Student: How can a small binder hold a site that mixes greasy side chains, which favor burial, with loop backbone that needs hydrogen-bond partners? The target is a lipocalin family protein from Rhodobacterales, and the design is a 64-residue minibinder.

Target sequence: MHRVIPALLLAGCMAAPAPQAYRDTTAPISSIALFDVARLQGGEWREVASFREDGACLICRAGFTPDGGGVKMVSGAGTAQLVPAGPGRLAPKGLDGALAQPWWVLWVDADYRTLVIGTPSGEFAAVLDRGEIGADRRKAAEEILRWAGYDVARLKPSRL

Starting binder: MTLKERAEKVAKAEGLTVEEILSKSLAQFGWLLKKHGLDDISKKELAREFREEQGDYYPVVDEN

In silico complex, binder last:
């Protein structure tokens, strides 16, 4: 009776694929100066469009509840905490890949109905809305992303 | 034209206060300037002036 455990140690170099950058990272970007993260609570936020490599949506649907000065998010990308990291900036805990980058609020409207999130690395951006987004509002979100250096031709509409 | 003068013109056109305009992100402010024909300034120069008013923007010349 022999206990043989074939231990194949692969010492190969496996280069991870470079993250996709959807913005010109030399372009200037900032977040909004006045952001009340608690106002994200309520209703269901639906992804309208995002920069993503594959799939029908990146965040998909999201709900937020207040948690420790930030919010807890339950979404199609999983459950996470979004911790305040400066004005209009959130540090995600519990997300992977592009969504693990800093979340910078590029726009939120006065009623906190539409939200545009990006990140300085350009690895993602998303447009979220918790109502019925109209064409003019969608165009405004796209133009804000364009100003921030995003290549909006690569912005994918989301299917939920 | 100064940043404050641009913000005043945008605020008037949008029905907002100057303070509300200057609290927006650089991208939203830049888009509003373009919307109202007030964008005769480069993005980098606008970002520099905006930083003086808000005290924080990027590009990051930093690490990440």
């Amino acid at each position: 009776m022999h206990r043989v455990i074939p231990a194949l140690l692969l010492a190969g170099c496996m280069a991870a694929p470079a993250p996709q950058a959807y913005r010109d990272t030399t372009a200037p970007i900032s977040s909004i100066a006045l952001f009340d993260v608690a106002r994200l609570q309520g209703g269901e936020w639906r992804e309208v469009a995002s920069f993503r490599e594959d799939g029908a949506c990146l965040i998909c649907r999201a709900g937020f509840t207040p948690d420790g000065g930030g919010v807890k998010m339950v979404s199609g990308a999983g459950t996470a905490q979004l911790v305040p990291a400066g004005p209009g900036r959130l540090a995600p805990k519990g997300l992977d890949g592009a969504l693990a980058q800093p979340w910078w609020v590029l726009w939120v409207d006065a009623d906190y109905r539409t939200l545009v999130i990006g990140t300085p690395s350009g690895e993602f951006a998303a447009v979220l809305d918790r109502g019925e987004i109209g064409a003019d509002r969608r165009k405004a979100a796209e133009e804000i992303l364009r100003w921030a250096g995003y290549d909006v031709a690569r912005l994918k509409p989301s299917r939920l | 034209m100064t940043l404050k003068e641009r913000a005043e013109k945008v605020a008037k056109a949008e029905g907002l206060t100057v303070e509300e305009i200057l609290s927006k992100s650089l991208a939203q402010f830049g888009w509003l300037l373009k919307k109202h024909g007030l964008d005769d300034i480069s993005k980098k120069e606008l970002a520099r002036e905006f930083r003086e008013e808000q005290g924080d923007y990027y590009p990051v010349v930093d690490e990440n």

Tutor: It has to cover the nonpolar surface while satisfying the polar groups it takes away from water. The structures and effects here are all computed rather than measured, with each outcome coming from a comparison of predicted interfaces. Every step is made on the best design so far, called the reference, and judged against it.

Student: What does S23A/Q28E do to the starting binder?

Tutor: The pair is predicted to be beneficial and becomes the reference. In binder helix 2, Ala23 keeps serine's backbone hydrogen bond to target Ala33 and its contact with Leu34, so neither needs the hydroxyl. In helix 3, Glu28 lies against target Trp107 and Ile144 as glutamine does, but adds a hydrogen bond to Trp107. A carboxylate is a good acceptor for an indole NH, which may explain the gain, though the two substitutions are not separated.

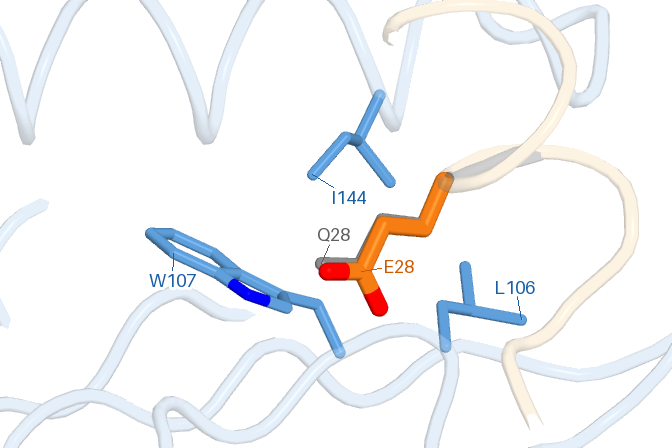
Q28E beside target Leu106, Trp107 and Ile144, with the old side chain in gray, the new one in orange and target residues in blue. The close-ups each come from a single predicted structure, whose polar contacts are dashed; some don't hold up in repeat predictions, and the text doesn't count them.

Student: What about E28G at that same position?

Tutor: E28G is predicted to be strongly deleterious. Glycine gives up the hydrogen bond and packing with target Trp107, and only grazes Leu106 and Ile144. That loss probably accounts for the result, perhaps along with glycine's tendency to loosen helices. The binder keeps Glu28.

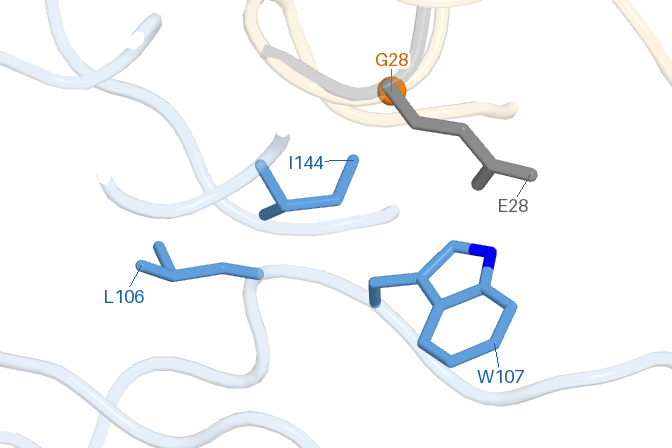
E28G with target Leu106, Trp107 and Ile144.

Student: How does K24M fare, in the loop between binder helices 2 and 3?

Tutor: The prediction is beneficial, and Met24 is carried forward. Lysine only brushes target Ile32, and methionine is similarly marginal beside Ser31 and Ile32. The binder shifts, however, bringing its Val61 against target Pro87. The benefit may come from that repositioning, since the local contacts explain little.

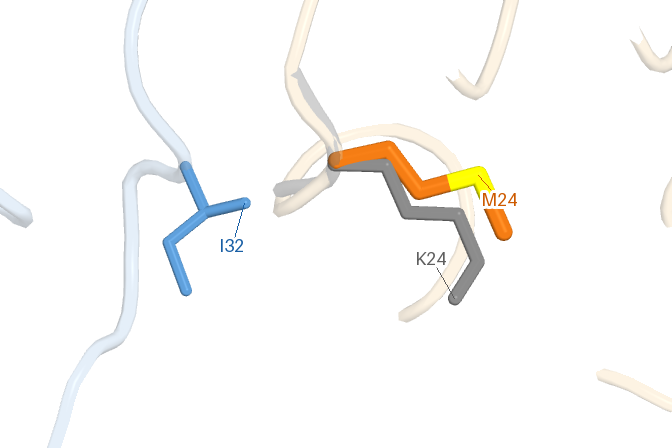
K24M next to target Ile32.

Student: And Y58D, in the loop near the binder's C-terminus?

Tutor: It is predicted to be strongly deleterious. Binder Tyr58 rests on target Ala33 and Leu34, whereas the aspartate variant cannot be placed on the target with confidence. An aromatic ring can cover those nonpolar side chains, and a short, charged group that prefers water is presumably a poor replacement.

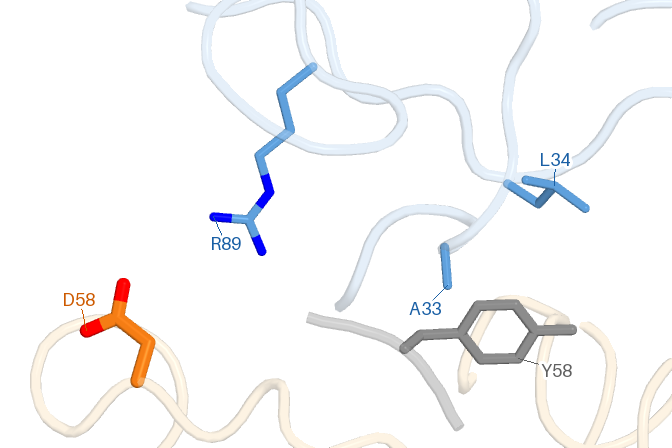
Y58D laid onto the earlier design's pose, with target Ala33, Leu34 and Arg89.

Student: What happens with A27G/E63S?

Tutor: A strongly deleterious effect is predicted. The methyl of Ala27, in binder helix 3, nestles among target Ile144, Trp147 and Ala148, while glycine hardly reaches the first two. Binder loop position 63 has no stable contact before or after. New contacts from binder Trp31 to target Lys139, and from binder Lys43 to the backbone of target Arg146, do not compensate. The missing methyl is the likelier cause, although it is not tested alone.

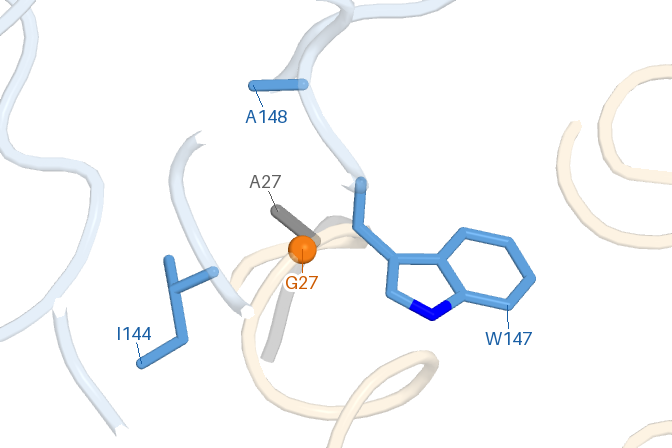
A27G among target Ile144, Trp147 and Ala148.

Student: What does L26V do at the start of helix 3?

Tutor: L26V is predicted to be strongly deleterious. Binder Leu26 makes a backbone hydrogen bond to target Ser30 and fits against Ser30 and Trp147, linking a target loop with a target helix. With valine, no reliable binding arrangement emerges. Valine is still hydrophobic, but may be too short to span that space.

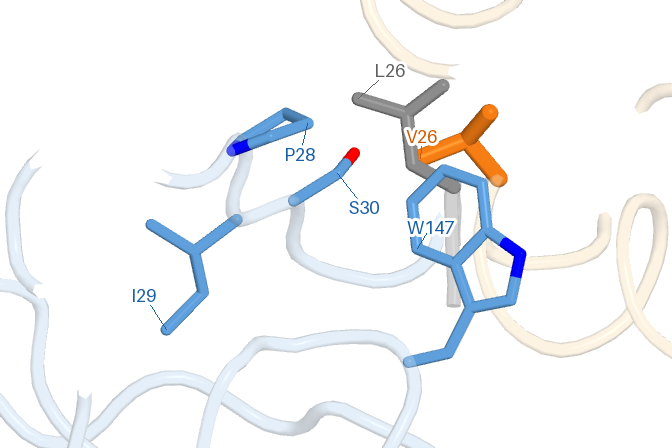
L26V with target Pro28, Ile29, Ser30 and Trp147.

Student: How about E63N/N64V, at the tip of the binder's tail?

Tutor: Together they are predicted to be strongly deleterious. Position 63 goes from no lasting contact to skimming target Thr25 and Thr26, while position 64 trades a faint touch on target Pro120 for one on Pro28. The binder moves, separating its Trp31 from target Ile144 and its Val61 from target Pro87. Those losses may outweigh the light new contacts, but neither substitution can be singled out.

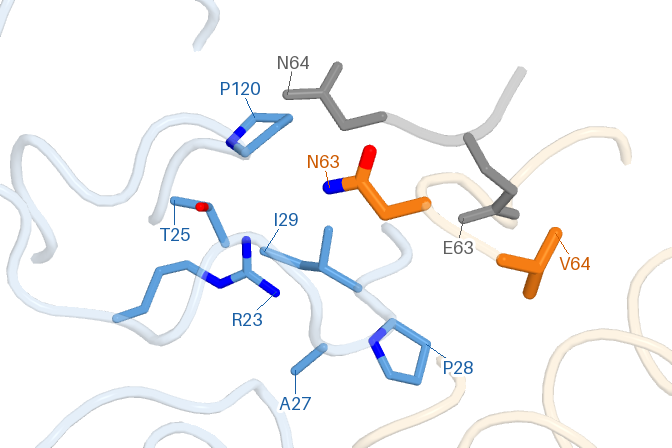
E63N/N64V, with the old binder laid onto the new pose, near target Arg23, Thr25, Ala27, Pro28, Ile29 and Pro120.

Student: What comes of L26I/E63T?

Tutor: This step is predicted to be neutral, so the reference stands. Binder Ile26 retains the backbone bond to target Ser30 and lies against Pro28, Ile29 and Trp147. Position 63 stays unengaged, and a shift takes binder Val61 off target Pro87. Isoleucine branches near the backbone like valine but matches leucine in size, suggesting that nonpolar volume matters more here than branching.

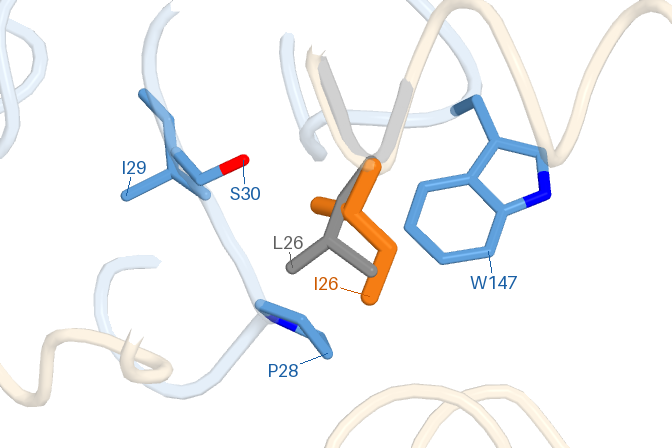
L26I with target Pro28, Ile29, Ser30 and Trp147.

Student: What is the effect of G30Y, within binder helix 3?

Tutor: The predicted effect is strongly deleterious. Gly30 sits just within reach of target Trp147, and the tyrosine variant has no dependable placement. There may be no room for a ring where the helix passes the tryptophan.

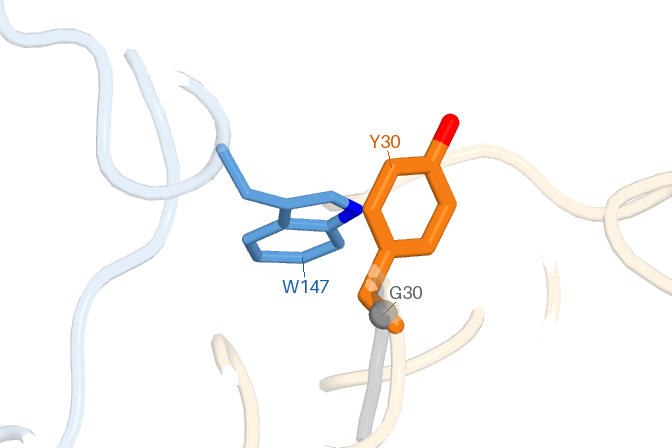
G30Y laid onto the earlier design's pose, beside target Trp147.

Student: And G30V?

Tutor: That too is predicted to be strongly deleterious. The light contact with target Trp147 again gives way to an uncertain complex. Since the smaller valine also fares badly, tight space is a reasonable inference, though its modest helix preference could contribute. Binder Gly30 stays.

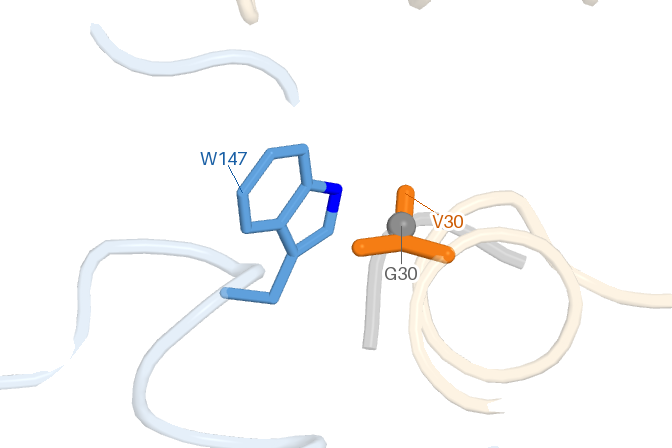
G30V beside target Trp147.

Student: Where does L26Y/K44Q lead?

Tutor: It leads to a strongly deleterious prediction. In the reference, binder Leu26 meets target Ser30 and Trp147, while Lys44 in binder helix 4 only grazes target Thr26 and Pro28. The variant has no trustworthy pose to inspect. Tyrosine may be too bulky for leucine's place, but K44Q could share the blame.

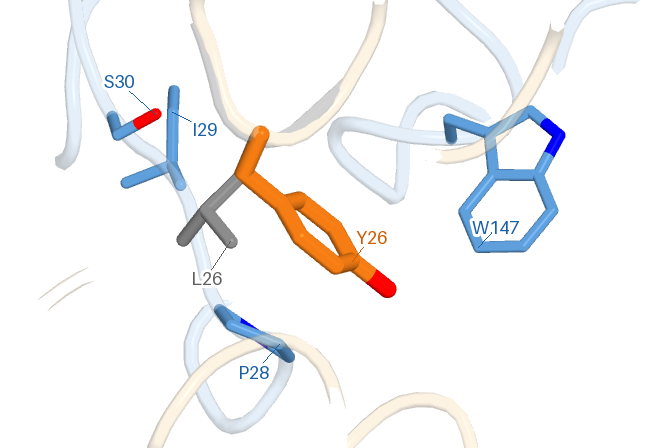
L26Y with target Pro28, Ile29, Ser30 and Trp147.

Student: What about W31Y/L46V?

Tutor: This pair is predicted to be beneficial, and both substitutions enter the reference. In binder helix 3, Tyr31 covers target Ala140, Glu143 and Ile144, just as tryptophan does. In helix 4, Val46 preserves leucine's contact with target Trp147. The smaller side chains might settle more comfortably against the target helix, but the unchanged partners do not explain the gain or show which substitution supplies it.

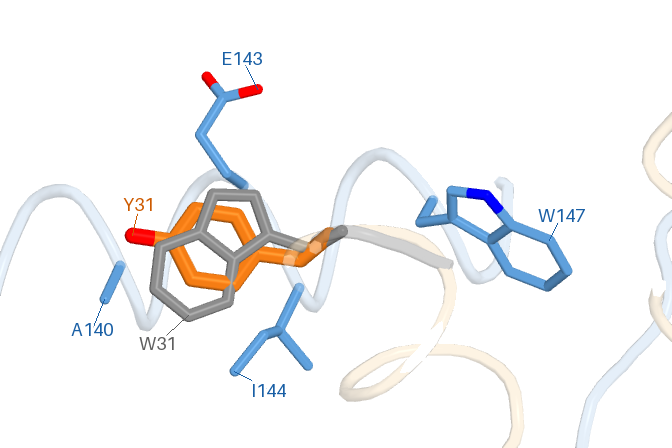
W31Y with target Ala140, Glu143, Ile144 and Trp147.

Student: How does L26E/R51Q compare with that reference?

Tutor: It is predicted to be strongly deleterious. Binder Glu26 keeps the backbone bond to target Ser30 but loses leucine's packing on Ser30 and Trp147. In helix 4, Gln51 lacks arginine's hydrogen bond to the backbone of target Ile29. The binder also shifts, so its Lys43 lets go of target Pro28 and the Trp147 backbone, and its Val61 leaves target Pro87. A charge in a nonpolar slot is a plausible cause, mixed here with any effect of R51Q.

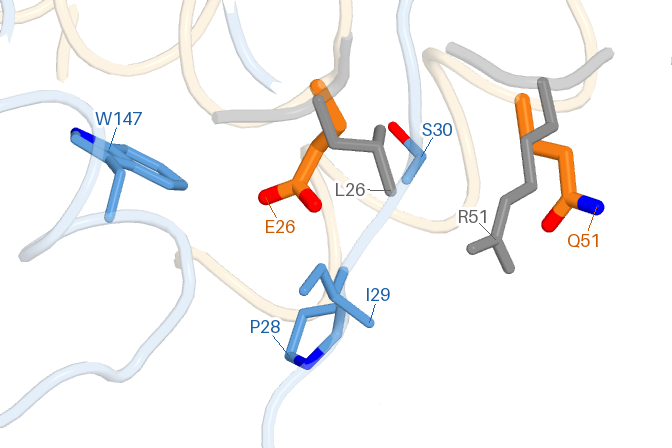
L26E/R51Q with target Pro28, Ile29, Ser30 and Trp147.

Student: And V46L/R51K, both in helix 4?

Tutor: The prediction is neutral, leaving Val46 and Arg51 in the reference. Leucine contacts target Trp147 as valine does, while lysine drops the bond to target Ile29. That bond therefore looks dispensable, unless the two substitutions offset each other, which points toward Glu26 as the main problem in the previous step.

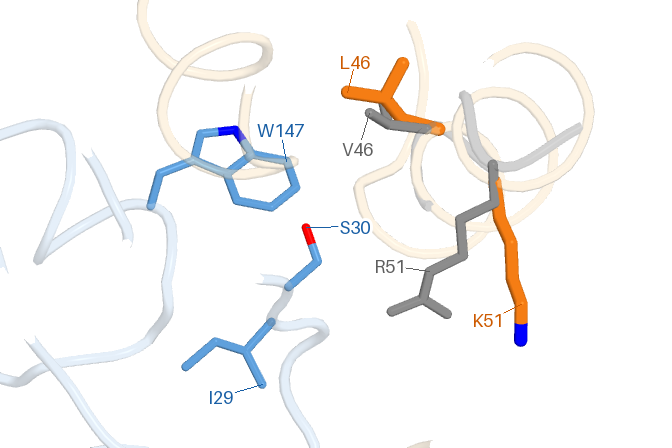
V46L/R51K with target Ile29, Ser30 and Trp147.

Student: What does Q54Y do, farther along that helix?

Tutor: Q54Y is predicted to be deleterious. Binder Gln54 lightly touches target Ala33, and tyrosine finds no steady partner. Elsewhere, binder Arg51, Tyr58 and Val61 lose their respective contacts with target Ile29, Leu34 and Pro87, although binder Lys43 gains a bond to the backbone of target Arg146. The ring seems to disturb other contacts while adding none of its own.

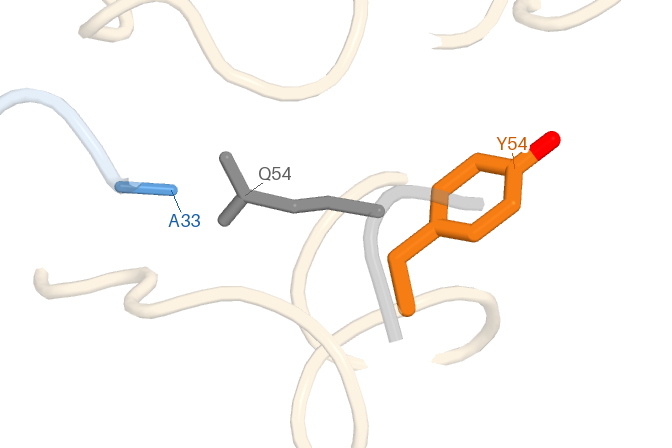
Q54Y near target Ala33.

Student: How does K43V turn out?

Tutor: A strongly deleterious result is predicted. Lys43, in binder helix 4, lies along target Pro28 and Trp147 and hydrogen-bonds to the Trp147 backbone. Valine keeps the packing but has no amino group for that bond. Binder Leu26, Glu28 and Val61 also lose packing on target Trp147, Ile144 and Pro87, respectively. A new backbone bond from binder Gly30 to target Trp147, and contact between binder Lys34 and target Glu143, fall short of compensating. Lysine's long carbon chain and polar tip appear to suit this spot.

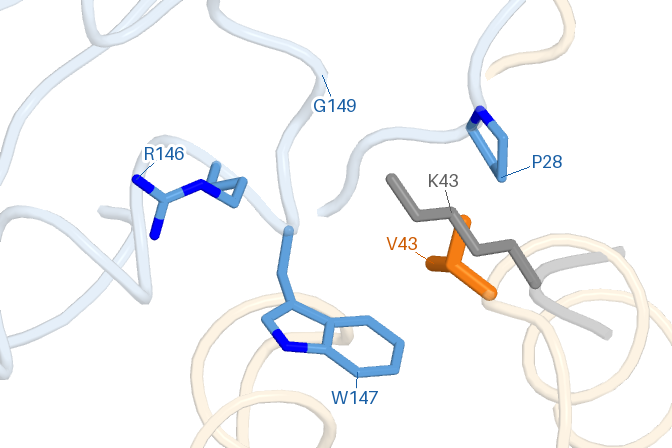
K43V with target Pro28, Arg146, Trp147 and Gly149.

Student: What happens with E28V/E63L?

Tutor: The combination is predicted to be deleterious. Binder Val28 still touches target Trp107 and Ile144, but loses the hydrogen bond to Trp107. In the current reference, binder Glu63 forms a salt bridge with target Arg89, and leucine there makes no lasting contact. Each substitution removes a polar interaction, so either or both may matter.

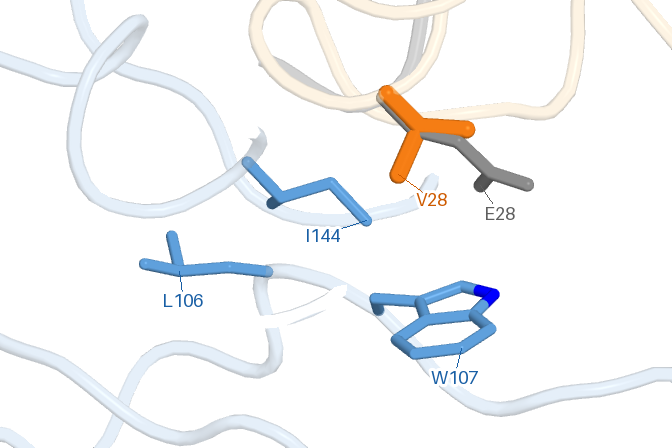
E28V with target Leu106, Trp107 and Ile144.

Student: And S25N/L26K?

Tutor: That pair is predicted to be strongly deleterious. Ser25, in the binder loop before helix 3, tucks against target Ser31, Ile32 and Leu106 and hydrogen-bonds to the Leu106 backbone, while binder Leu26 reaches target Ser30 and Trp147. The variant yields no credible docking arrangement. Asparagine may crowd serine's niche, and lysine may bring a charge into nonpolar surroundings, but their effects cannot be told apart.

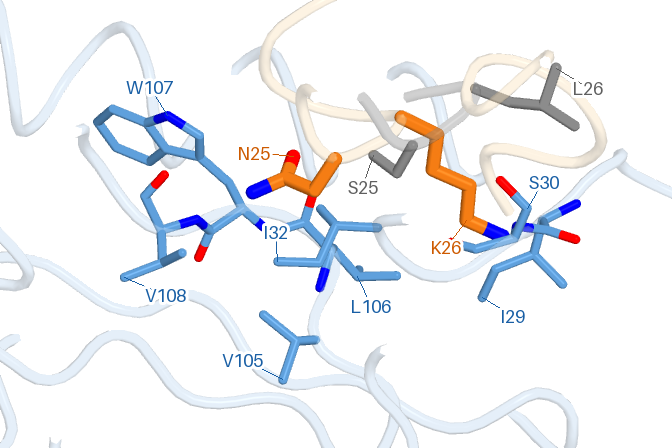
S25N/L26K laid onto the earlier design's pose, with target Ile29, Ser30, Ile32, Val105, Leu106, Trp107 and Val108.

Student: Which design comes out best overall?

Tutor: The one carrying S23A/K24M/Q28E/W31Y/L46V. It is predicted to be far better than the start, and its interface is modelled with confidence.

Final binder: MTLKERAEKVAKAEGLTVEEILAMSLAEFGYLLKKHGLDDISKKEVAREFREEQGDYYPVVDEN

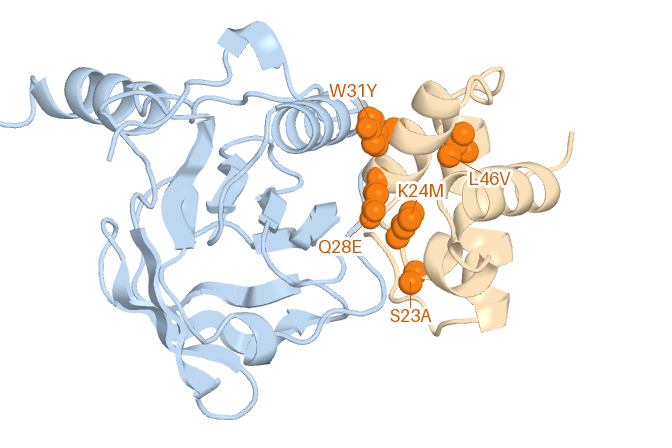
The whole final complex, with the target in pale blue, the binder in pale orange and side chains that differ from the start as orange spheres.

Student: So what does this target want from a binder?

Tutor: The predictions favor closely fitted nonpolar groups around target Ile144 and Trp147. On the binder, that means leucine or isoleucine at 26, alanine at 27, glycine at 30, an aromatic ring at 31 and valine or leucine at 46, with Tyr31 and Val46 paired in the best design. Binder Tyr58 covers a second patch at target Ala33 and Leu34.

They also favor polar partners around that packing. Binder Ser25 and Lys43 bond to the backbone of target Leu106 and Trp147, binder Glu28 bonds to target Trp107, and the binder backbone at 23 and 26 meets target Ala33 and Ser30. Salt bridges from binder Lys34 and Glu63 to target Glu143 and Arg89 appear in the final model, though their separate worth is untested.

The predictions weigh against valine or tyrosine at binder position 30, valine at 26 or 43, glycine at 28 and aspartate at 58. On the less direct evidence of paired substitutions, they also discourage glycine at 27 and a charged or aromatic side chain at 26.